# Side-chain changes in a minibinder against a Spo0A homolog

## The starting design

The starting design was a helical minibinder of 78 residues, directed against the stage 0 sporulation protein A (Spo0A) homolog from Bacillota. All structures and changes in binding described here were computed, and none was measured.

Target sequence: MNNKILIIEDDIAISEMVKNYLTKDGFLVVTAFDGEEGIVKYLNDNFDLIVLDLMMPKLDGMETIKLIREKSSIPILIMSAKDNDVYKAIGLGLGADDYITKPFSMIEISARIKAGIRRSTKYLGNQKTEKNVPIKIGNLTIDLDNFLVIKNGHPVRLTSKEFEILKLFINNFNRVFTKAQIYSFVWKEEYYGDENVINVHMRRLREKIEDDPSNPQYIKTLWGIGYKLEGN

Starting binder sequence: SRRKLIAILEKILAILEKYETPDNRTFIGETKELISHLKENPDAPLTPNEEKDFGSFLDELYKAVKQLLKEAEEKENQ

Modelled complex:
């Protein structure tokens, strides 16, 4: 029941403040004060979400995301300063799931953590079918029950949010979703208007599932409206 | 106008294709989708949602092309 959170943040005051609040909010919290320490703790324990400051010295937050993503799809919430929009975009592009801007309230960070852990399949009323038959679309084989995607016979590693987005589209072939709808269905939280989260996730998903991302065949952009998955 | 946007995007696409990397293949695909969308109705005005979408995408493209040209220039000096 108690979710375990790794906080990688070099500012001891911020780290302790967040840890104390999340502990009272029912989380098990482990802290690390740089990326190297964070990676060691991540490798030696099981966590449900990582909170990561992008602006750390030494092994910076960007490199930390890269290293974690080589082995894991664990939810990553990045912390960033308000004036670092470029770093937010890069962090999301490297595989972070969401972000929070400093300064933040403890209520805000707790809400973002809970959103990062939530799975949309429980909320969207995943079809209870007896079939374990994988869904085949072109060169993709998707096993919704086992959270597995195979492209051209090779497994494709998706993050939790990438998989939940794909699942949303597979369950709704040819339906157009706006960016706000995608966020609301997958993050299960009110859309706060920053399109960068959705834009980056859609681009990452295309890169992983399209046979040729320069000539996409599955996920289509309806410019000015949103996205859809074509089922042929 | 859409016609001017098409011309700009076709030039950007040529640069992206010339310096294609794994990281820019999705930009190539998105640029092709946008060109195709604009060509369906090249004389139509942009909707407010389209203006927002295109503006945001063009900002991303500009940054990506700038970085590509910088990296290509550095490699030629080696």
């Amino acid at each position: 029941m108690n979710n375990k959170i790794l906080i990688i943040e070099d500012d001891i005051a911020i780290s302790e403040m967040v840890k104390n609040y999340l502990t009272k909010d029912g989380f098990l919290v482990v802290t690390a004060f740089d990326g190297e320490e964070g990676i060691v703790k991540y490798l030696n324990d099981n966590f449900d979400l990582i909170v990561l400051d992008l602006m750390m010295p030494k092994l910076d937050g960007m490199e930390t995301i890269k290293l974690i993503r080589e082995k894991s799809s664990i939810p990553i919430l990045i912390m960033s300063a308000k004036d670092n929009d470029v770093y937010k975009a890069i962090g999301l592009g490297l595989g972070a799931d969401d972000y929070i801007t400093k300064p933040f309230s403890m209520i805000e960070i707790s809400a973002r953590i809970k959103a990062g852990i939530r799975r949309s399949t429980k909320y969207l009323g995943n079809q209870k079918t007896e079939k374990n038959v994988p869904i085949k679309i072109g060169n993709l084989t998707i096993d919704l029950d086992n959270f597995l995607v195979i492209k051209n016979g090779h497994p494709v590693r998706l993050t939790s949010k990438e998989f939940e987005i794909l699942k949303l589209f597979i369950n709704n072939f040819n339906r157009v979703f706006t960016k706000a709808q995608i966020y609301s269905f997958v993050w299960k939280e009110e859309y706060y208007g920053d399109e960068n989260v959705i834009n980056v996730h859609m681009r990452r998903l295309r890169e992983k599932i399209e046979d040729d991302p320069s000539n996409p065949q599955y996920i289509k952009t309806l410019w000015g409206i949103g996205y859809k998955l074509e089922g042929n | 106008s859409r016609r001017k946007l098409i011309a700009i995007l076709e030039k950007i696409l040529a640069i992206l294709e010339k310096y294609e990397t794994p990281d820019n293949r999705t930009f190539i695909g998105e640029t092709k989708e946008l060109i195709s969308h604009l060509k369906e109705n090249p004389d139509a005005p942009l909707t407010p949602n389209e203006e927002k979408d295109f503006g945001s995408f063009l900002d991303e493209l500009y940054k990506a092309v700038k970085q590509l040209l910088k990296e290509a220039e550095e490699k030629e000096n080696q």

The binder met the target with helices 2 and 3. On helix 2, Arg25, Glu30 and Glu33 formed salt bridges with target Asp212, Arg203 and Arg206, respectively. On helix 3, Lys52, Asp53 and Glu60 paired with target Glu195, Lys179 and Arg203. Binder Leu34, His37, Phe54 and Phe57 gathered around target Trp223. Each variant was made from, and compared with, the best design at that point, called the reference.

## Helices 2 and 3 along the target surface

T26A + S56T was predicted to improve binding. On helix 2, Ala26 lay against target Arg203 and Glu207 as the threonine had, and added a hydrogen bond from its backbone to Glu207. On helix 3, Ser56 had only grazed target Asn199, whereas Thr56 hydrogen-bonded to target Glu195. Either new bond could have helped, but their effects were not separated. Both changes entered the reference.

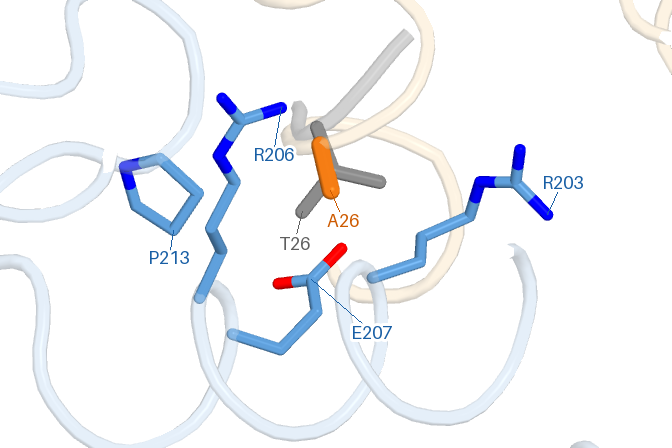
T26A beside target Arg203, Arg206, Glu207 and Pro213, with the old side chain in gray, the new one in orange and target residues in blue. Each close-up shows one of several predicted models, with close polar atoms joined by dashes; the text goes by what most predictions agree on, which may be fewer bonds.

With A26E, predicted binding was far weaker. The variant could not be placed reliably on the target, so its contacts were unknown. Ala26 had sat directly against target Glu207, where a longer, negatively charged side chain plausibly brought both crowding and repulsion. Alanine was retained.

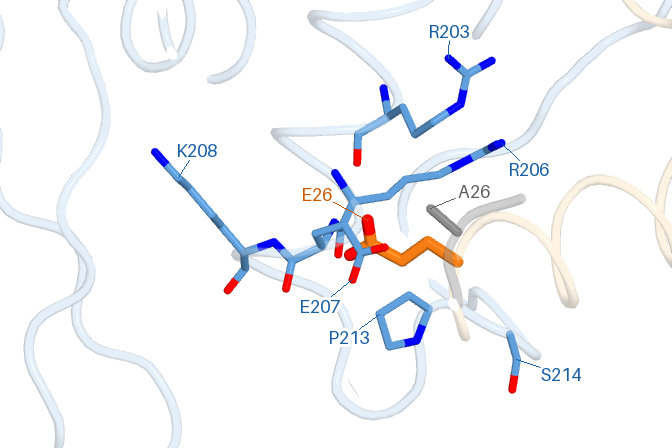
A26E laid onto the earlier design's pose, near target Arg203, Arg206, Glu207 and Pro213.

L34A ranked better and was carried forward. This helix 2 position touched target Trp223 as either leucine or alanine, and after the change binder Glu30 also reached the tryptophan. The smaller side chain may have let the helix settle more comfortably around the bulky indole ring while preserving a nonpolar contact.

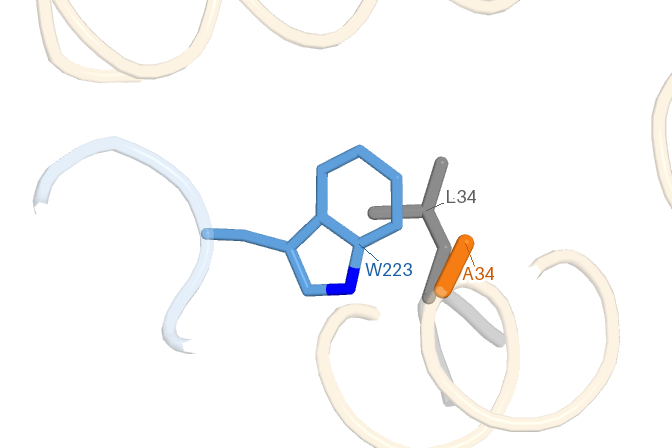
L34A next to target Trp223.

D59K was predicted to impair binding and was dropped. Neither aspartate nor lysine at this helix 3 position made a lasting contact with the target. Elsewhere, binder Glu30 lost its contact with target Trp223, but the contacts offered no direct explanation for the cost of reversing this charge.

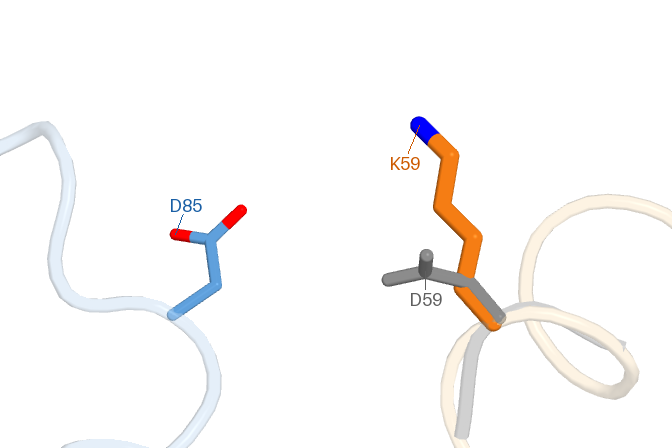
D59K with target Asp85.

S36A left predicted binding about the same. Position 36, on helix 2, had no steady contact with the target before or after, so removing the hydroxyl apparently cost the interface nothing. The reference kept Ser36.

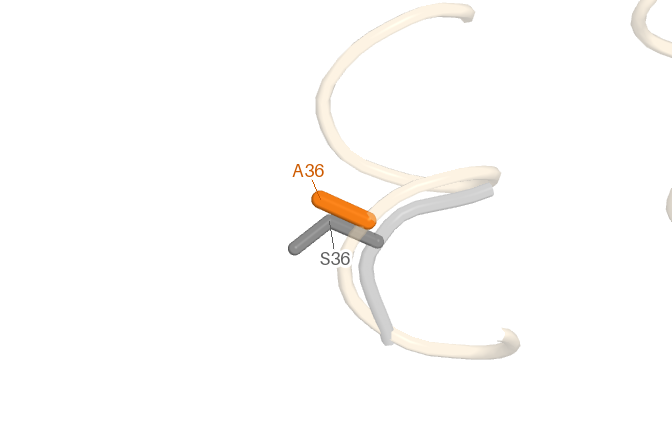
S36A, with no target residue close enough to be drawn.

## Helix 2 and the loop before it

The A26P variant was predicted to bind more weakly and was not kept. Proline rested against target Arg203 and Pro213 but gave up alanine's packing and backbone hydrogen bond with target Glu207. Binder Arg25 also lost its backbone bond to target Ser214, and binder Glu30 shifted its packing from target Trp223 to Arg203. Proline has no amide hydrogen and restricts the main chain, which probably suited it poorly to a segment that bonded through its backbone.

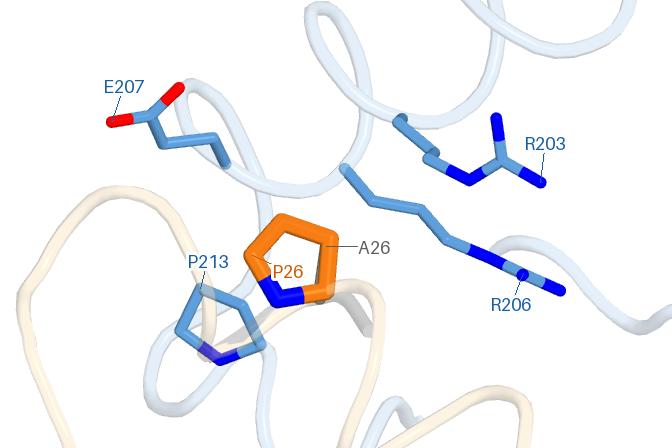
A26P among target Arg203, Arg206, Glu207 and Pro213.

K32S ranked worse than the reference. Lys32 had reached from helix 2 to form a hydrogen bond with target Asn215, whereas serine made no steady contact and was presumably too short to span the gap. A new bond between binder Glu60 and target Asn196 did not appear to compensate, and lysine stayed.

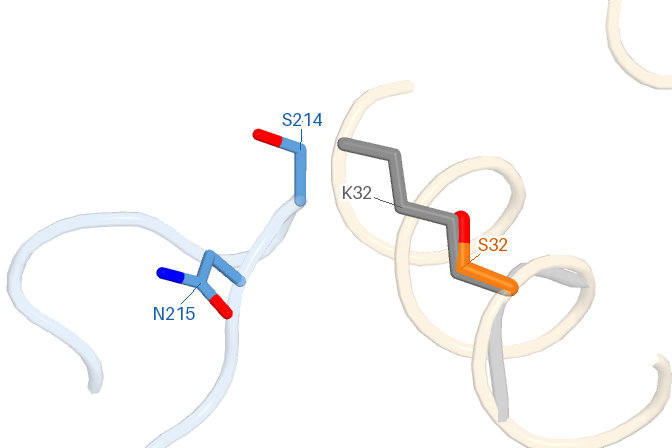
K32S with target Ser214 and Asn215.

Predicted binding was essentially unchanged by N24H. In the loop before helix 2, asparagine and histidine alike only brushed target Glu207, consistent with a peripheral position. Binder Glu30 lost its packing on target Trp223 without evident cost, which suggested that this contact mattered little by itself. Asn24 was retained.

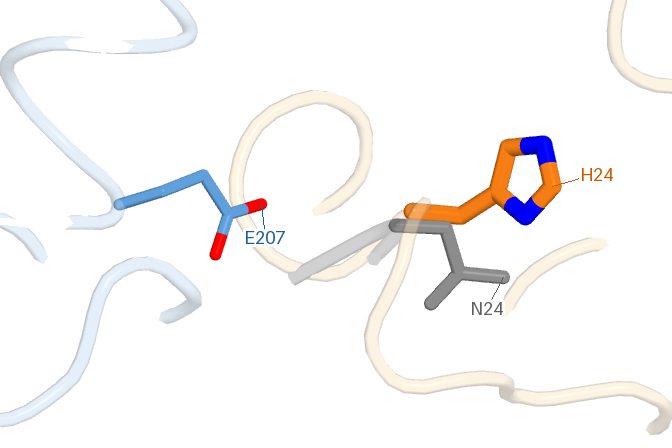
N24H beside target Glu207.

## Charged side chains facing the target

E60R was predicted to impair binding severely. On helix 3, Glu60 had formed a salt bridge with target Arg203 and a hydrogen bond with target Asn199. Arginine still touched Asn199 but made neither bond, and it placed a positive charge close to Arg203. The salt bridge from binder Glu30 to Arg203 disappeared as well, along with its packing on target Trp223. Replacing attraction with repulsion was the likely cause, and the change was discarded.

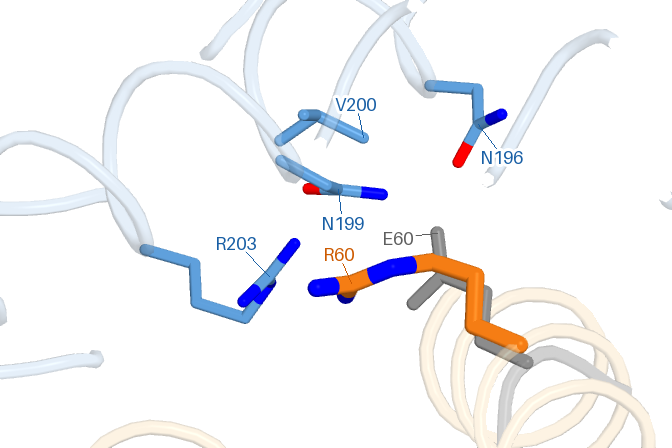
E60R with target Asn196, Asn199, Val200 and Arg203.

E30Q ranked about level with the reference. Glu30, on helix 2, had formed a salt bridge with target Arg203. Glutamine instead hydrogen-bonded to target Arg203, Thr221 and Tyr227 while staying against Trp223. A neutral amide of similar length thus seemed able to offset the lost charge pair, but it gave no clear advantage and Glu30 remained.

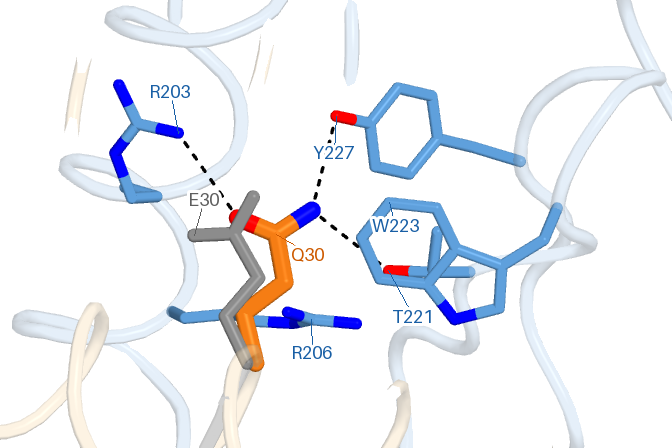
E30Q among target Arg203, Arg206, Thr221, Trp223 and Tyr227.

Predicted binding was weaker with D53M. Methionine preserved this helix 3 position's packing against target Trp223 and Gly224 and removed a negative charge near target Glu195. However, it could form neither aspartate's salt bridge with target Lys179 nor its hydrogen bond to the Gly224 backbone. Those polar bonds apparently outweighed any repulsion from Glu195, and Asp53 was kept.

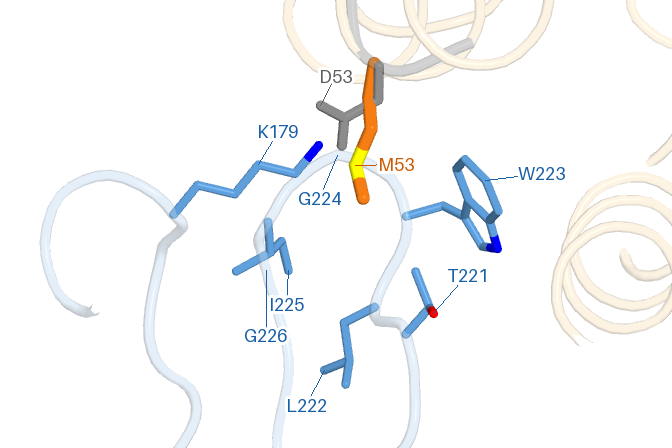
D53M near target Lys179, Trp223 and Gly224.

The K63G variant was predicted to bind more tightly and became the reference. Lys63, on helix 3, had formed a salt bridge with target Asp85 and leaned on target Val86, while glycine made no steady contact. Binder Glu60 gained a hydrogen bond to target Asn196, but binder Lys52 lost its salt bridge with target Glu195, and binder Glu30 its packing on target Trp223. These contacts did not readily explain the gain. Removing the long side chain may have let helix 3 sit more favorably.

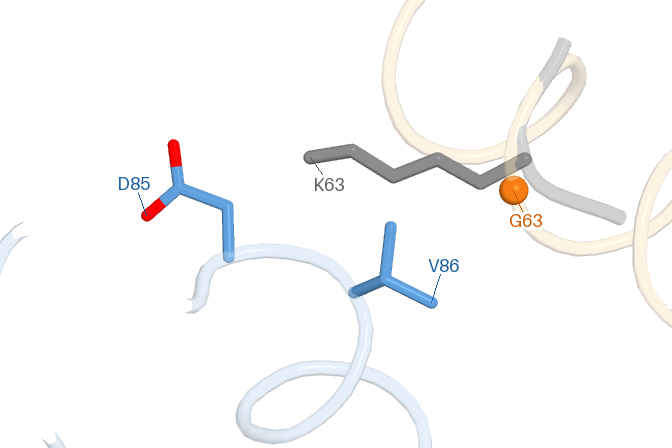
K63G beside target Asp85 and Val86.

E50M + E60N, both on helix 3, ranked far worse and was set aside. Position 50 only skimmed target Trp223 and Gly224 in either form. Asn60 kept the hydrogen bond to target Asn196 and touched target Arg203, but lost the salt bridge and the contacts with target Asn199. Binder Lys52 and Thr56 both let go of target Glu195. New contacts, including a salt bridge from binder Glu30 to target Arg206, did not rescue the variant. Loss of the acid at position 60 would agree with the E60R result, although a contribution from Met50 could not be excluded.

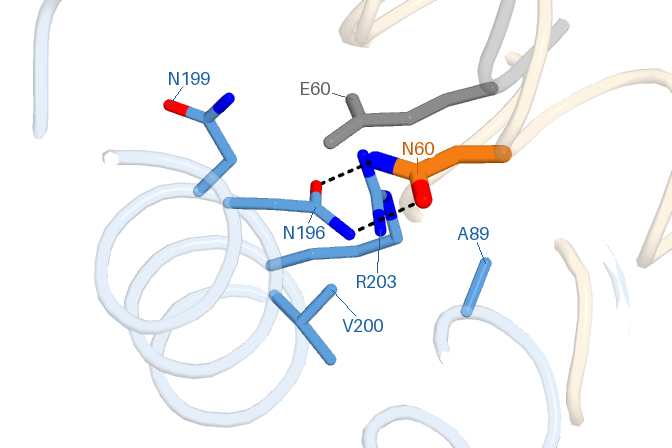
E60N with target Ala89, Asn196, Asn199, Val200 and Arg203.

E33N made little difference to predicted binding. On helix 2, Glu33 had paired with target Arg206 and hydrogen-bonded to the side chain and backbone of target Thr221. The shorter asparagine bonded to target Trp223 instead, and binder Lys32 lost its bond to target Asn215. Meanwhile, binder Glu30 took up a salt bridge with Arg206 and packed against target Arg203, so the nearby acid may have covered the loss. The reference kept Glu33.

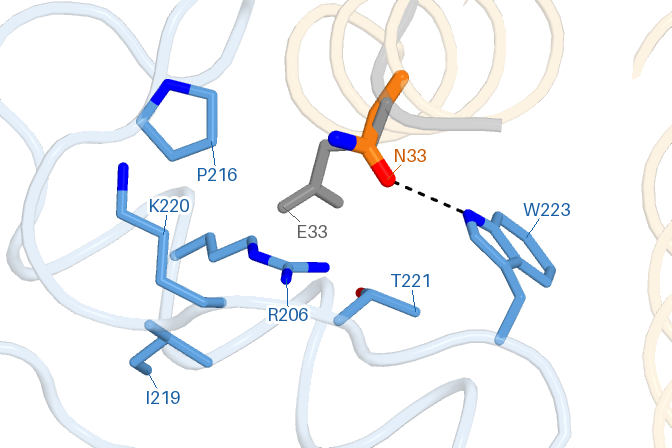
E33N among target Arg206, Pro216, Thr221 and Trp223.

## Around target Glu195, Arg203 and Glu207

F27I + K52G was predicted to impair binding, and neither change was adopted. On helix 2, isoleucine lay against target Arg203 as phenylalanine had. On helix 3, glycine retained little of lysine's contact with target Glu195. Binder Lys32 also lost its bond to target Asn215, and binder Asp53 its packing on target Gly224. The cost could have come from removing an aromatic ring beside the arginine, from replacing a contacting side chain with flexible glycine, or from both.

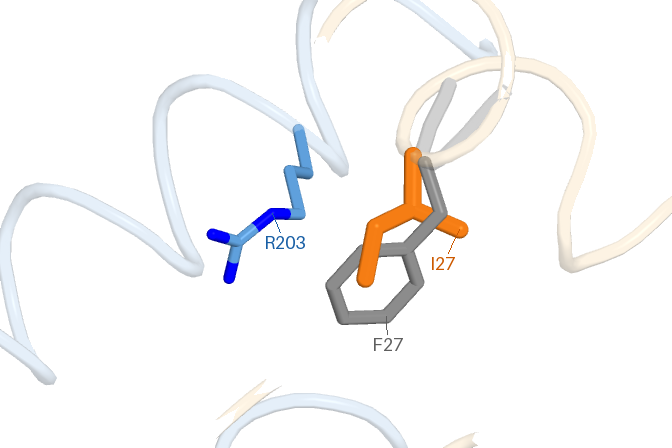
F27I next to target Arg203.

With N24R + A26N, the binder was predicted to bind more weakly. In the loop, Arg24 lost the faint contact that asparagine had made with target Glu207. On helix 2, Asn26 hydrogen-bonded to Glu207 and to the backbone of target Arg203, but the backbone bonds from binder positions 25 and 26 to Glu207 were gone. So was the bond from binder Glu60 to target Asn196. A larger residue at position 26 may have held the main chain away from the target, though its effect was not separated from that of Arg24. The reference stood.

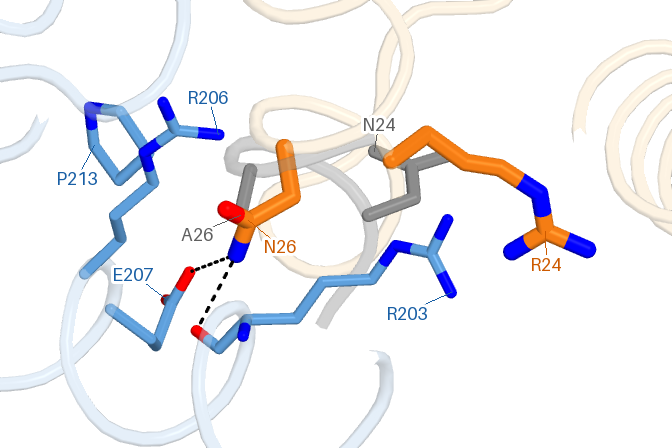
N24R + A26N with target Arg203, Arg206, Glu207 and Pro213.

## The final design

The best design overall carried T26A + L34A + S56T + K63G. It ranked far better than the starting design, and its interface was predicted with confidence.

Final binder sequence: SRRKLIAILEKILAILEKYETPDNRAFIGETKEAISHLKENPDAPLTPNEEKDFGTFLDELYGAVKQLLKEAEEKENQ

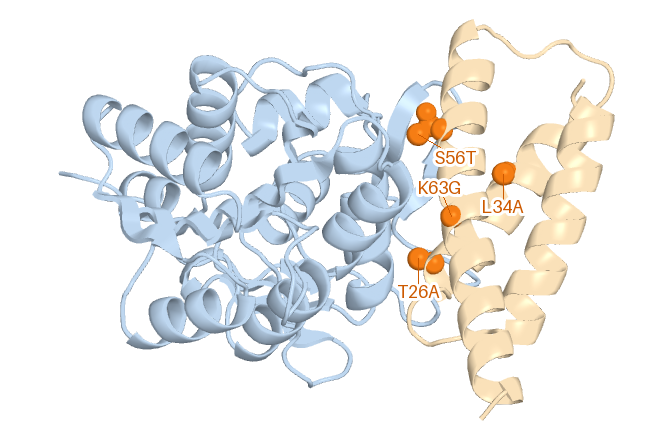
The whole final complex, with the target in pale blue, the binder in pale orange and the side chains that differ from the start as orange spheres.

## What this target wants from a binder

The predictions favored acidic side chains on helix 3 opposite the target's basic residues: Asp53 at target Lys179 and the Gly224 backbone, and Glu60 at target Arg203, Asn196 and Asn199. The acids on helix 2 were more tolerant, since either Gln30 or Asn33 served about equally well when introduced alone. At binder position 32, a lysine that reached target Asn215 was preferred to serine.

Small side chains were favored at several other binder positions. Ala34 did better than leucine beside target Trp223, where binder His37, Phe54 and Phe57 supplied aromatic packing and were never varied. Gly63 did better than lysine despite the loss of a salt bridge. Ala26 suited the segment where the binder's backbone bonded to target Glu207 and Ser214, although its gain over the start could not be separated from that of Thr56, which bonded to target Glu195.

The predictions argued most strongly against a positive charge at binder position 60 and glutamate at position 26. They also disfavored proline at 26, methionine in place of the acid at 53 and, for reasons the contacts left unclear, lysine at 59. The paired changes gave less direct grounds for keeping Phe27 and Lys52 and for avoiding asparagine at positions 26 and 60.